# Shaping a Minibinder Against a CYTH Domain

The target is a CYTH domain-containing protein, and the sequence shown may be just one domain of it. The site lies mostly on beta strands and their neighboring loops, where hydrophobic side chains sit among several arginines and a few acidic residues.

Target sequence: MPRNVEVKARLRALEAARAAAERLGGAGRARGMLQADTFFRVPRGRLKLRRGPDGRGELIFYERPDAAGPKLSCFTITPTDDPDGLEAVLAQALGVLGVVRKERLLYLVGQTRVHLDSVEGLGDFLELEVVLTEEQTVEDGEHVARQLMKELGIREEDLISGAYLDLLLAKGESGS

Starting binder, 66 residues: GFQEAIEELKEKYKDDEEIVQLLKMLANNPDSESIAEDLKYAFYEKYGIKPENLFGNEDDLQPFLQ

The predicted pose of the binder on its target:
């Protein structure tokens, strides 16, 4: 049962999108976040260490969908007080598949969380996450998302469906 | 429980519109790791508060501490 509607897009003009998001959600309400996810080589699914703002981390495992089927549903998560040590052990034992580093700005616009992401090695992106009320359908949420896309200057041609790690891996695979 | 802890936080931080909105969103989507992450960051960046230090009882905010 979906509780939100999500849209992800490349941004051509981060500062224009930022200005629009500030007009919609208020200038003093942006929240900057630095996220770093280190992914390790594993035989199935994805294993990542996510570093938090407080120097702690979370080791996260989840299954990758084999096709464009249902959304990913289950994460197994354990915290660590020593992310540097855990990373060193796992990097030595398994190898590092890739690292996703991003700076994320959050704007709250009504029922929508708007993320503006600057992703190291990939460029700038936008995510909209429309949080549905109990009375709203997915179609209602899609309408909200499309109106915000217009106000934020997001074109249909800019929409993407891939995870940042997948985009980074594809970039390196093409002979970078 | 979780919903009671959310209501206590909403009252404690009632003058902080951002925190209250995120708490309302989390209450509506208790399993959302994305909302929980936004909320953890907001508390840490705004108040220097780690999730485990918001309460004496970690069981009330298990999704928040995942």
């Amino acid at each position: 049962m979906p509780r939100n509607v999500e849209v992800k897009a490349r941004l051509r003009a981060l500062e224009a999108a930022r200005a629009a998001a500030e007009r919609l959600g208020g200038a003093g309400r942006a929240r900057g976040m630095l996220q770093a996810d280190t992914f390790f080589r594993v035989p199935r699914g994805r294993l990542k260490l996510r570093r938090g703002p407080d120097g702690r981390g979370e080791l996260i495992f989840y299954e990758r969908p084999d096709a464009a089927g249902p959304k990913l549903s289950c994460f197994t998560i354990t915290p660590t007080d020593d992310p540097d040590g855990l990373e060193a052990v796992l990097a030595q034992a398994l190898g590092v598949l890739g690292v996703v580093r991003k700076e994320r700005l959050l704007y709250l616009v009504g029922q929508t969380r708007v993320h503006l992401d600057s992703v190291e090695g990939l460029g700038d992106f936008l995510e909209l996450e429309v949080v549905l009320t109990e009375e709203q359908t997915v179609e209602d949420g899609e309408h909200v998302a499309r109106q915000l896309m217009k106000e934020l200057g997001i074109r249909e041609e800019d929409l993407i469906s891939g995870a940042y790690l997948d985009l980074l891996l594809a970039k390196g695979e093409s002979g970078s | 429980g979780f919903q009671e802890a959310i209501e206590e936080l909403k009252e404690k931080y009632k003058d902080d519109e951002e925190i209250v909105q995120l708490l309302k969103m989390l209450a509506n989507n208790p399993d959302s790791e994305s909302i929980a992450e936004d909320l953890k960051y907001a508390f840490y960046e705004k108040y220097g508060i780690k999730p485990e230090n918001l309460f004496g009882n970690e069981d009330d905010l298990q999704p928040f501490l995942q």

The binder meets the site through its second and third helices and nearby loops. Every structure and effect described here comes from computational prediction rather than measurement. Each candidate is made from the running best and compared with it.

## The two contact helices

The first candidate changes glutamate 17 to tryptophan and leucine 22 to glutamine, and is computed to be strongly unfavorable. In the starting helix 2, Glu17 forms a salt bridge with target Arg29, while Leu22 rests against target Leu106 and Leu108. The candidate cannot be placed reliably on the target. Losing a charge pair, making a hydrophobic contact polar, or both could be responsible.

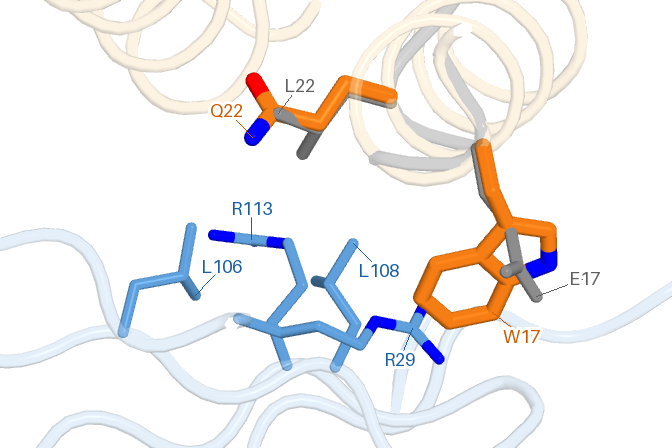
Glutamate 17 to tryptophan and leucine 22 to glutamine, overlaid on the earlier pose near target Arg29, Leu106 and Leu108, with old side chains gray, new ones orange and target residues blue. Each close-up shows one of several predicted models, with close polar atoms joined by dashes; the text follows the consensus of the predictions, so the two can differ.

Changing isoleucine 35 to leucine and glutamate 45 to glutamine, both in helix 3, is computed to be favorable. Binder Leu35 lies against target Arg113, as isoleucine does. Binder Gln45 keeps the contact with target Arg31 and adds hydrogen bonds to it and to the backbone of target Gly32, while binder Met25 gains contact with target Thr112. An amide can donate hydrogen bonds where a carboxylate cannot, which may help, although neither replacement is isolated. Both are carried forward.

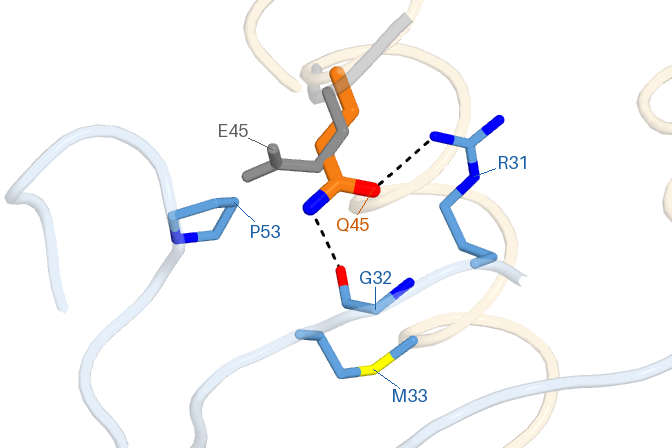
Glutamate 45 to glutamine, beside target Arg31, Gly32 and Met33.

Leucine 35 to tyrosine with lysine 40 to arginine is computed to be highly unfavorable. In the running best, these helix 3 residues touch target Arg113 and pair with target Glu58, respectively. Both new side chains are larger and may fit poorly, but no dependable complex emerges to show how.

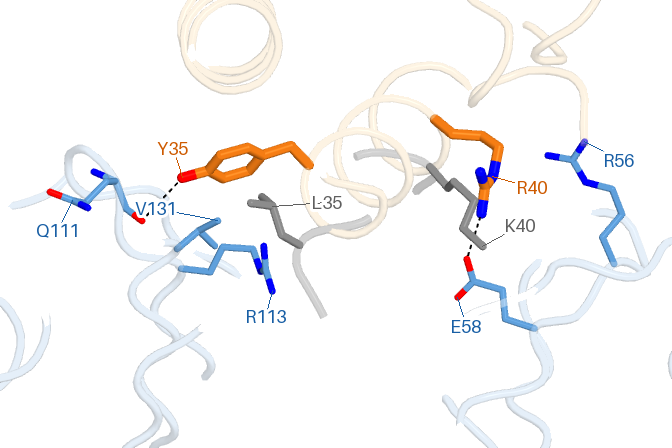
Leucine 35 to tyrosine and lysine 40 to arginine, with target Glu58, Arg113 and Val131.

A strongly unfavorable effect is computed for aspartate 38 to lysine with glutamate 52 to valine. Binder Asp38, in helix 3, nestles against target Leu106 and His115, hydrogen bonds to that histidine and forms a salt bridge with target Arg113. Binder Glu52, in a loop, pairs with target Arg56 but sits near target Asp54. The candidate's placement is uncertain; plausibly it suffers from losing both salt bridges and bringing a positive charge toward arginine.

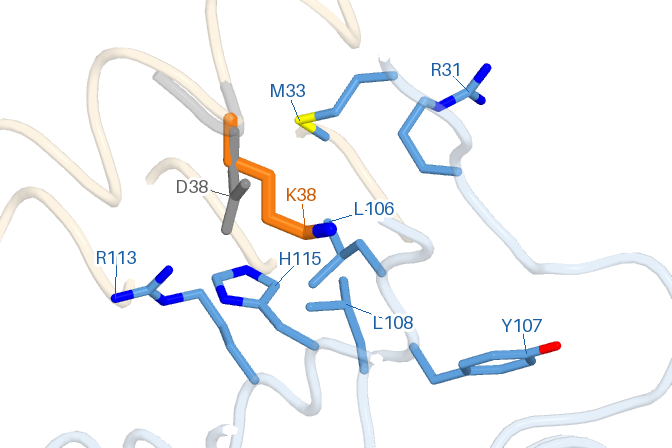
Aspartate 38 to lysine, overlaid on the earlier pose near target Leu106, Arg113 and His115.

Glutamate 17 to aspartate together with aspartate 38 to arginine is computed to be very unfavorable, leaving no clear binding arrangement. The shorter acid may fail to reach target Arg29, and the new arginine would face the like charge of target Arg113.

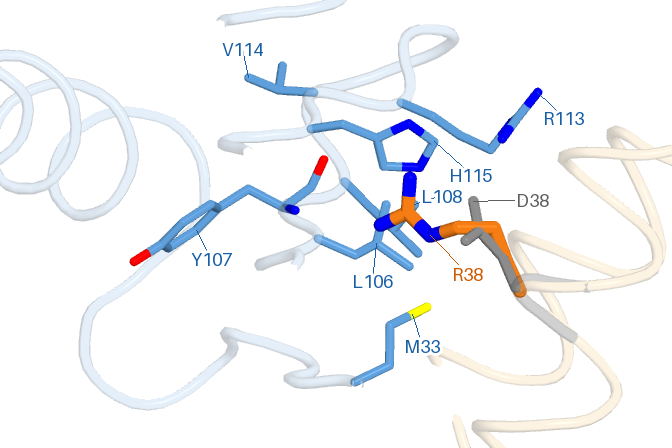
Aspartate 38 to arginine, overlaid on the earlier pose near target Arg113 and His115.

The candidate combining proline 30 to aspartate and leucine 35 to alanine is computed to be strongly unfavorable. Binder Pro30 makes no lasting target contact, but its ring may brace the loop between the helices. Alanine removes most of the side chain that meets target Arg113. With no reliable placement, either explanation remains open.

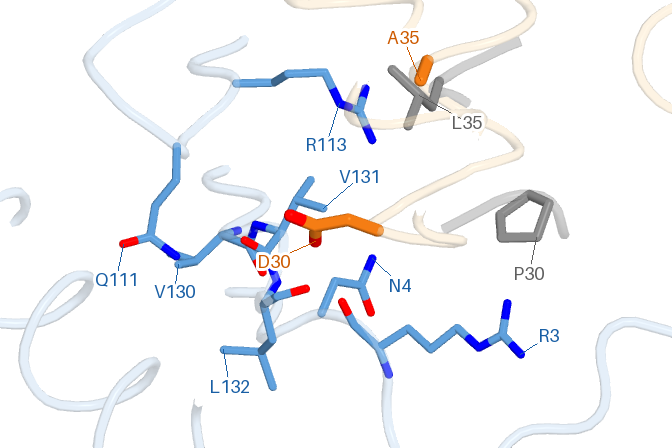
Proline 30 to aspartate and leucine 35 to alanine, overlaid on the earlier pose near target Arg3, Arg113 and Val131.

For proline 30 to alanine with aspartate 38 to glutamate, the computed effect is highly unfavorable. The binder loses its loop proline, and the acid facing target Arg113 and His115 grows longer. No convincing complex results, and this pair cannot distinguish a looser loop from a misplaced charge.

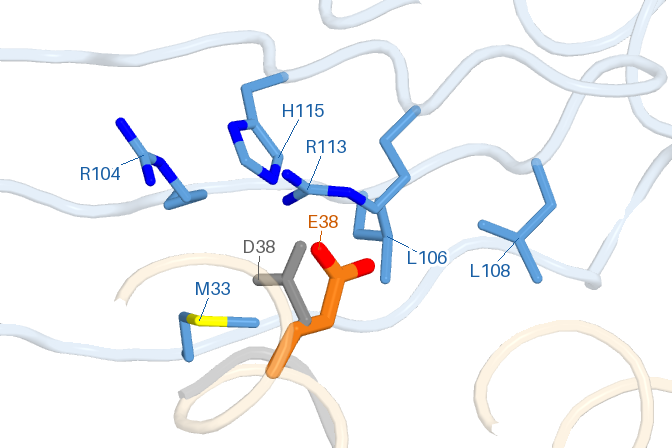
Aspartate 38 to glutamate, overlaid on the earlier pose near target Leu108, Arg113 and His115.

Aspartate 38 to glutamate alone is computed to be strongly unfavorable. The charge is unchanged, yet one extra methylene group is enough to leave the binder without a well-defined position. The likely lesson is geometric: aspartate holds its carboxylate at a distance that suits both target Arg113 and His115.

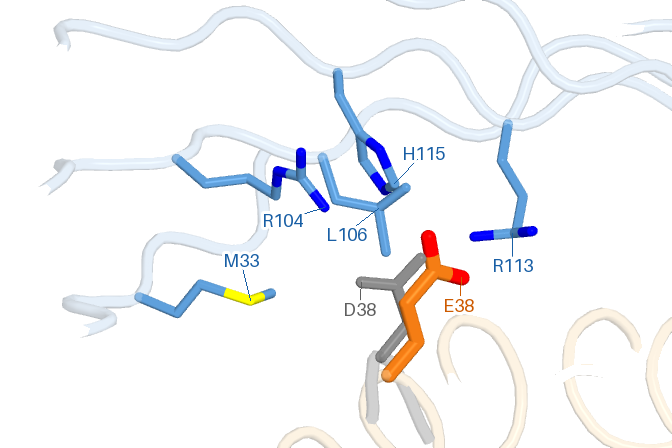
Aspartate 38 to glutamate, overlaid on the earlier pose near target Leu106, Arg113 and His115.

Glutamate 18 to phenylalanine, in helix 2, is computed to be about neutral. The glutamate's salt bridge to target Arg31 gives way to ring contacts with target Arg29, Arg31, Leu106 and Leu108. Binder Tyr41 also gains contact with target Gln35, while binder Gln45 loses its hydrogen bond to target Arg31. Added packing appears to offset the lost polar interactions, and the running best keeps glutamate.

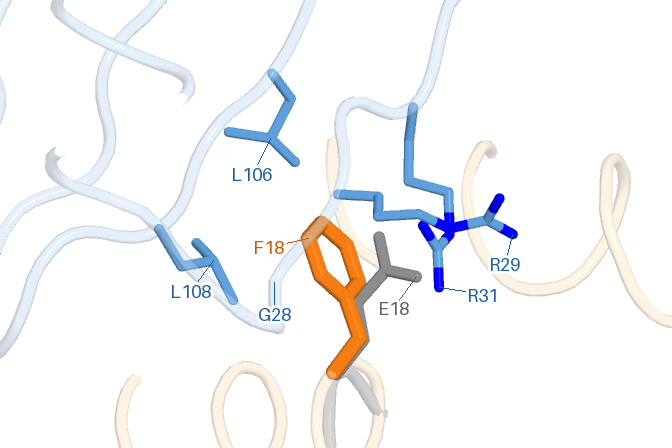
Glutamate 18 to phenylalanine, among target Arg29, Arg31, Leu106 and Leu108.

## The loops and the rim

Asparagine 28 to lysine with phenylalanine 55 to leucine is computed to be favorable. At the end of helix 2, Asn28 only grazes target Arg3, Val131 and Leu132, whereas lysine settles against Val131, probably through its hydrocarbon stem. Neither residue at binder loop position 55 holds a steady target contact here, and binder Gln45 loses its packing against target Arg31. The contacts do not settle which replacement helps. Both enter the running best.

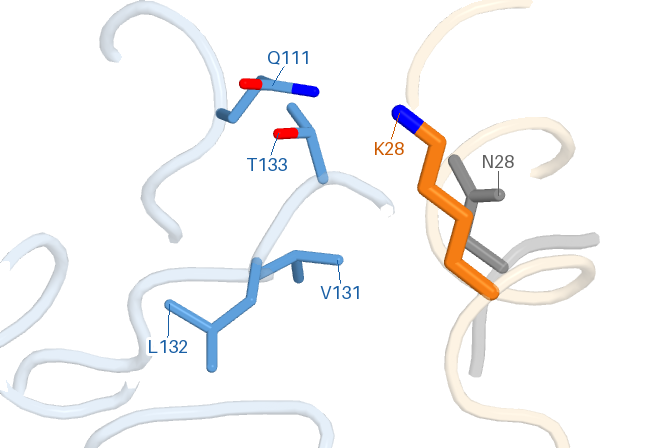
Asparagine 28 to lysine, beside target Val131 and Leu132.

Changing asparagine 29 to tyrosine and serine 32 to lysine is computed to be very unfavorable. In the loop between the helices, Asn29 now only brushes target Arg3 and Asn4, while Ser32 hydrogen bonds to target Arg113. The candidate has no trustworthy placement. A bulky ring may crowd this edge, and lysine would exchange a small hydrogen-bonding group for a positive charge near arginine.

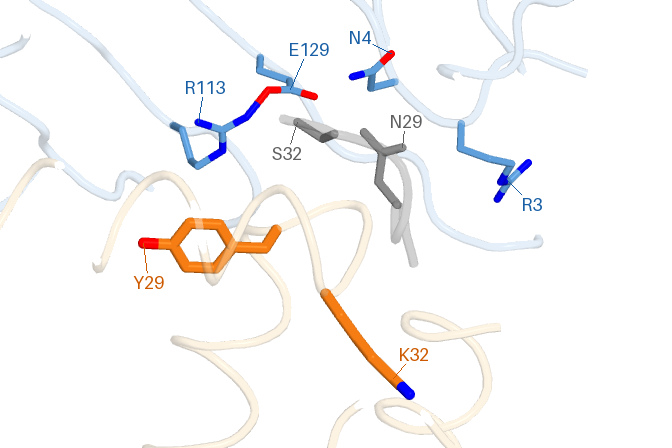
Asparagine 29 to tyrosine and serine 32 to lysine, overlaid on the earlier pose near target Arg3, Asn4 and Arg113.

A favorable effect is computed for asparagine 53 to proline. The binder's loop asparagine has no persistent partner, but proline sits against target Ile77 and Pro79. Nearby, binder Pro51 gains contacts with the target's own Pro53 and Asp54, plus a backbone hydrogen bond to target Arg56. Proline probably supplies a nonpolar surface while restricting the loop to a shape that fits. The replacement is carried forward.

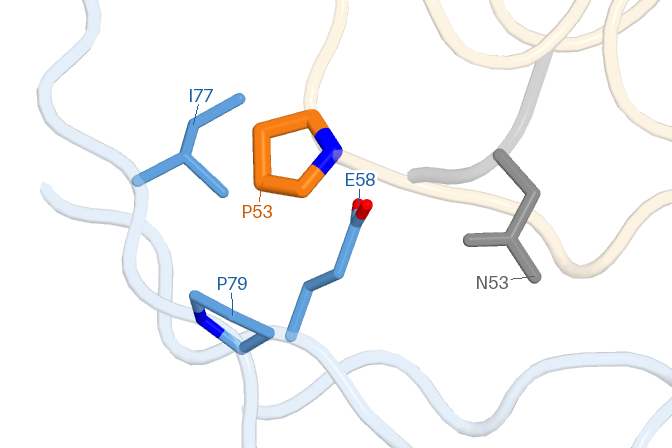
Asparagine 53 to proline near target Ile77 and Pro79, with the old binder overlaid on the new pose.

Glutamate 17 to valine with glutamine 21 to serine is computed to be strongly unfavorable. In helix 2, Glu17 pairs with target Arg29, and Gln21 lies across target Leu108 while hydrogen bonding to the backbone of target Gly110. Valine cannot form the salt bridge and serine may be too short for either of glutamine's roles, though no reliable complex is available to confirm this.

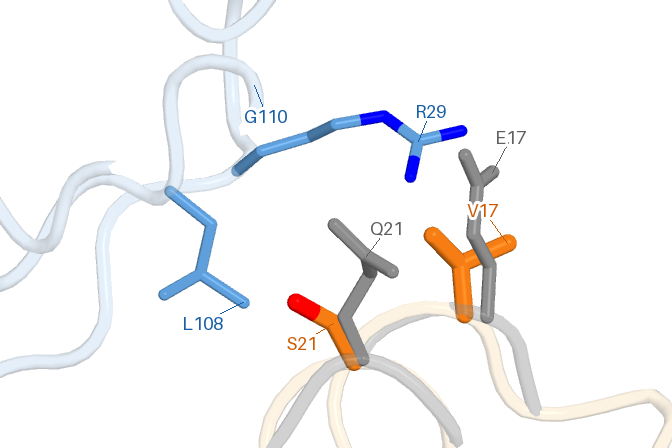
Glutamate 17 to valine and glutamine 21 to serine, overlaid on the earlier pose near target Arg29, Leu108 and Gly110.

Together, lysine 28 to proline and leucine 55 to alanine are computed to be highly unfavorable. Proline trades the contact with target Val131 for a backbone hydrogen bond to target Arg3, and may distort the end of helix 2. In the running best, binder Leu55 now rests on target Phe75 and Ile77, a hydrophobic contact that alanine fails to keep. Either change could account for the decline.

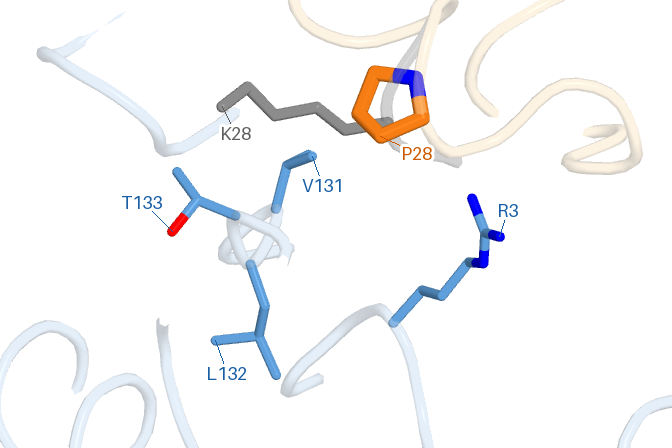
Lysine 28 to proline, near target Arg3 and Val131.

## The polar face of helix 3

Lysine 40 to arginine, on its own, is computed to be strongly unfavorable. Both side chains form a salt bridge with target Glu58, so the local contact does not explain the result. Elsewhere, binder Ser34 loses its hydrogen bond to target Glu129, and binder Pro51 loses its hold on target Asp54 and Arg56. Accommodating the broader guanidinium group may shift the binder enough to disturb these interactions.

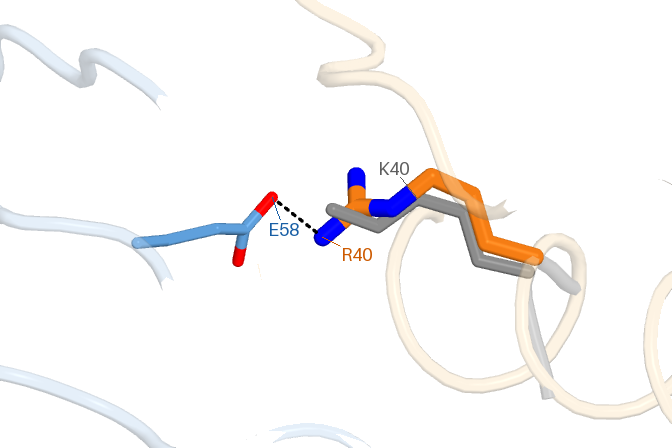
Lysine 40 to arginine, beside target Glu58.

For aspartate 38 to phenylalanine, the computed effect is very unfavorable, and the binder finds no definite position. Although target Leu106 offers a hydrophobic neighbor, a phenyl ring cannot reproduce the salt bridge to target Arg113 or the hydrogen bond to target His115, and it is probably too large.

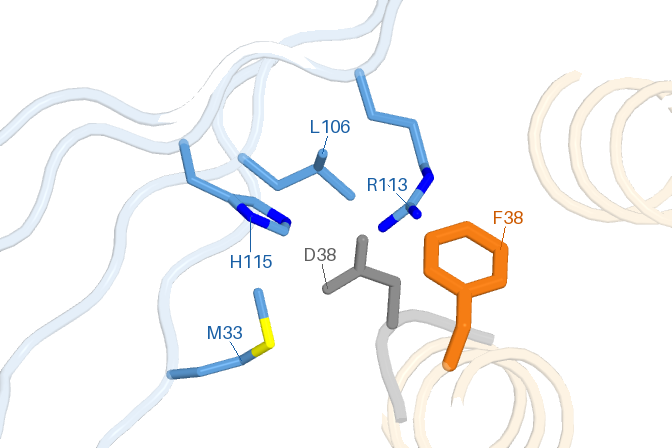
Aspartate 38 to phenylalanine, overlaid on the earlier pose near target Leu106, Arg113 and His115.

Aspartate 38 to glutamate with glutamine 45 to lysine is computed to be strongly unfavorable, with no dependable complex. Lysine could disrupt the glutamine's hydrogen bonds to target Arg31 and Gly32 and repel the arginine. However, the longer acid is already very costly alone, so lysine's contribution is unknown.

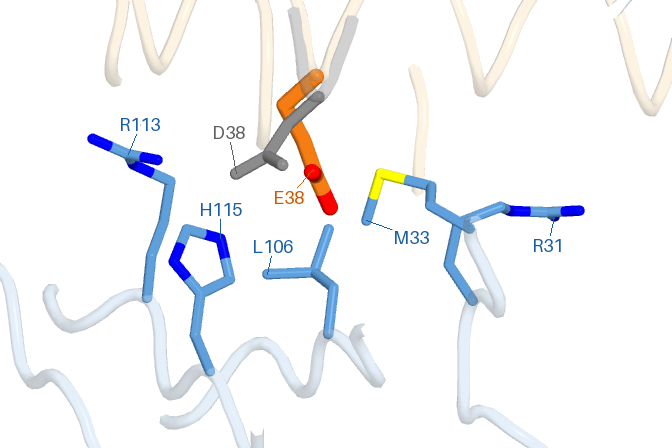
Aspartate 38 to glutamate, overlaid on the earlier pose near target Arg31, Arg113 and His115.

## The interface as a whole

The best design carries Lys28, Leu35, Gln45, Pro53 and Leu55, and is computed to be far more favorable than the start, with a confidently predicted interface.

Final binder: GFQEAIEELKEKYKDDEEIVQLLKMLAKNPDSESLAEDLKYAFYQKYGIKPEPLLGNEDDLQPFLQ

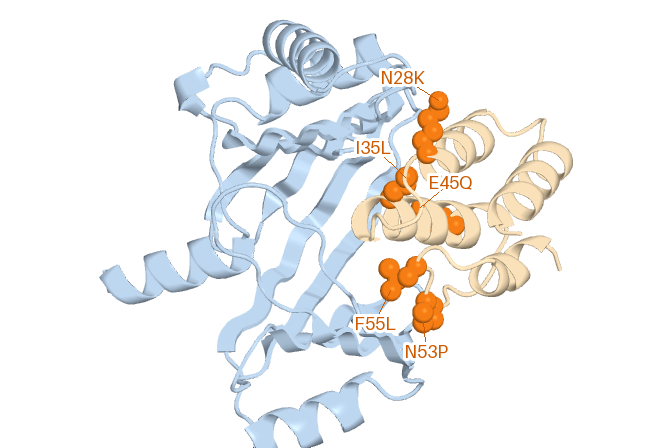
The whole final complex, with the target pale blue, the binder pale orange and side chains that differ from the start as orange spheres.

The predictions most clearly favor a short acid at binder position 38, facing target Arg113 and His115. On the same helix, they prefer lysine to arginine at position 40, opposite target Glu58, and favor Leu35 and Gln45 as a pair. Binder Ser34 and Tyr41 add modelled hydrogen bonds, though neither is varied.

Along helix 2, the favored design covers target Leu108 with Gln21, Leu22 and Met25, and offers Glu17 and Glu18 to target Arg29 and Arg31. Binder position 18 also accepts phenylalanine. At the rim, the predictions favor proline at binder position 53 against target Ile77 and Pro79, along with the pairing of binder Lys28 and Leu55, which come to rest on hydrophobic target residues.

They argue against lengthening binder Asp38, making it aromatic or reversing its charge. More tentatively, because the evidence comes from paired replacements, they discourage removing binder Glu17 or Pro30, shrinking the contact leucines to alanine, and adding positive charge near target Arg113. At the salt bridges made by binder positions 38 and 40, the predictions favor preserving a side chain's length and shape as well as its charge.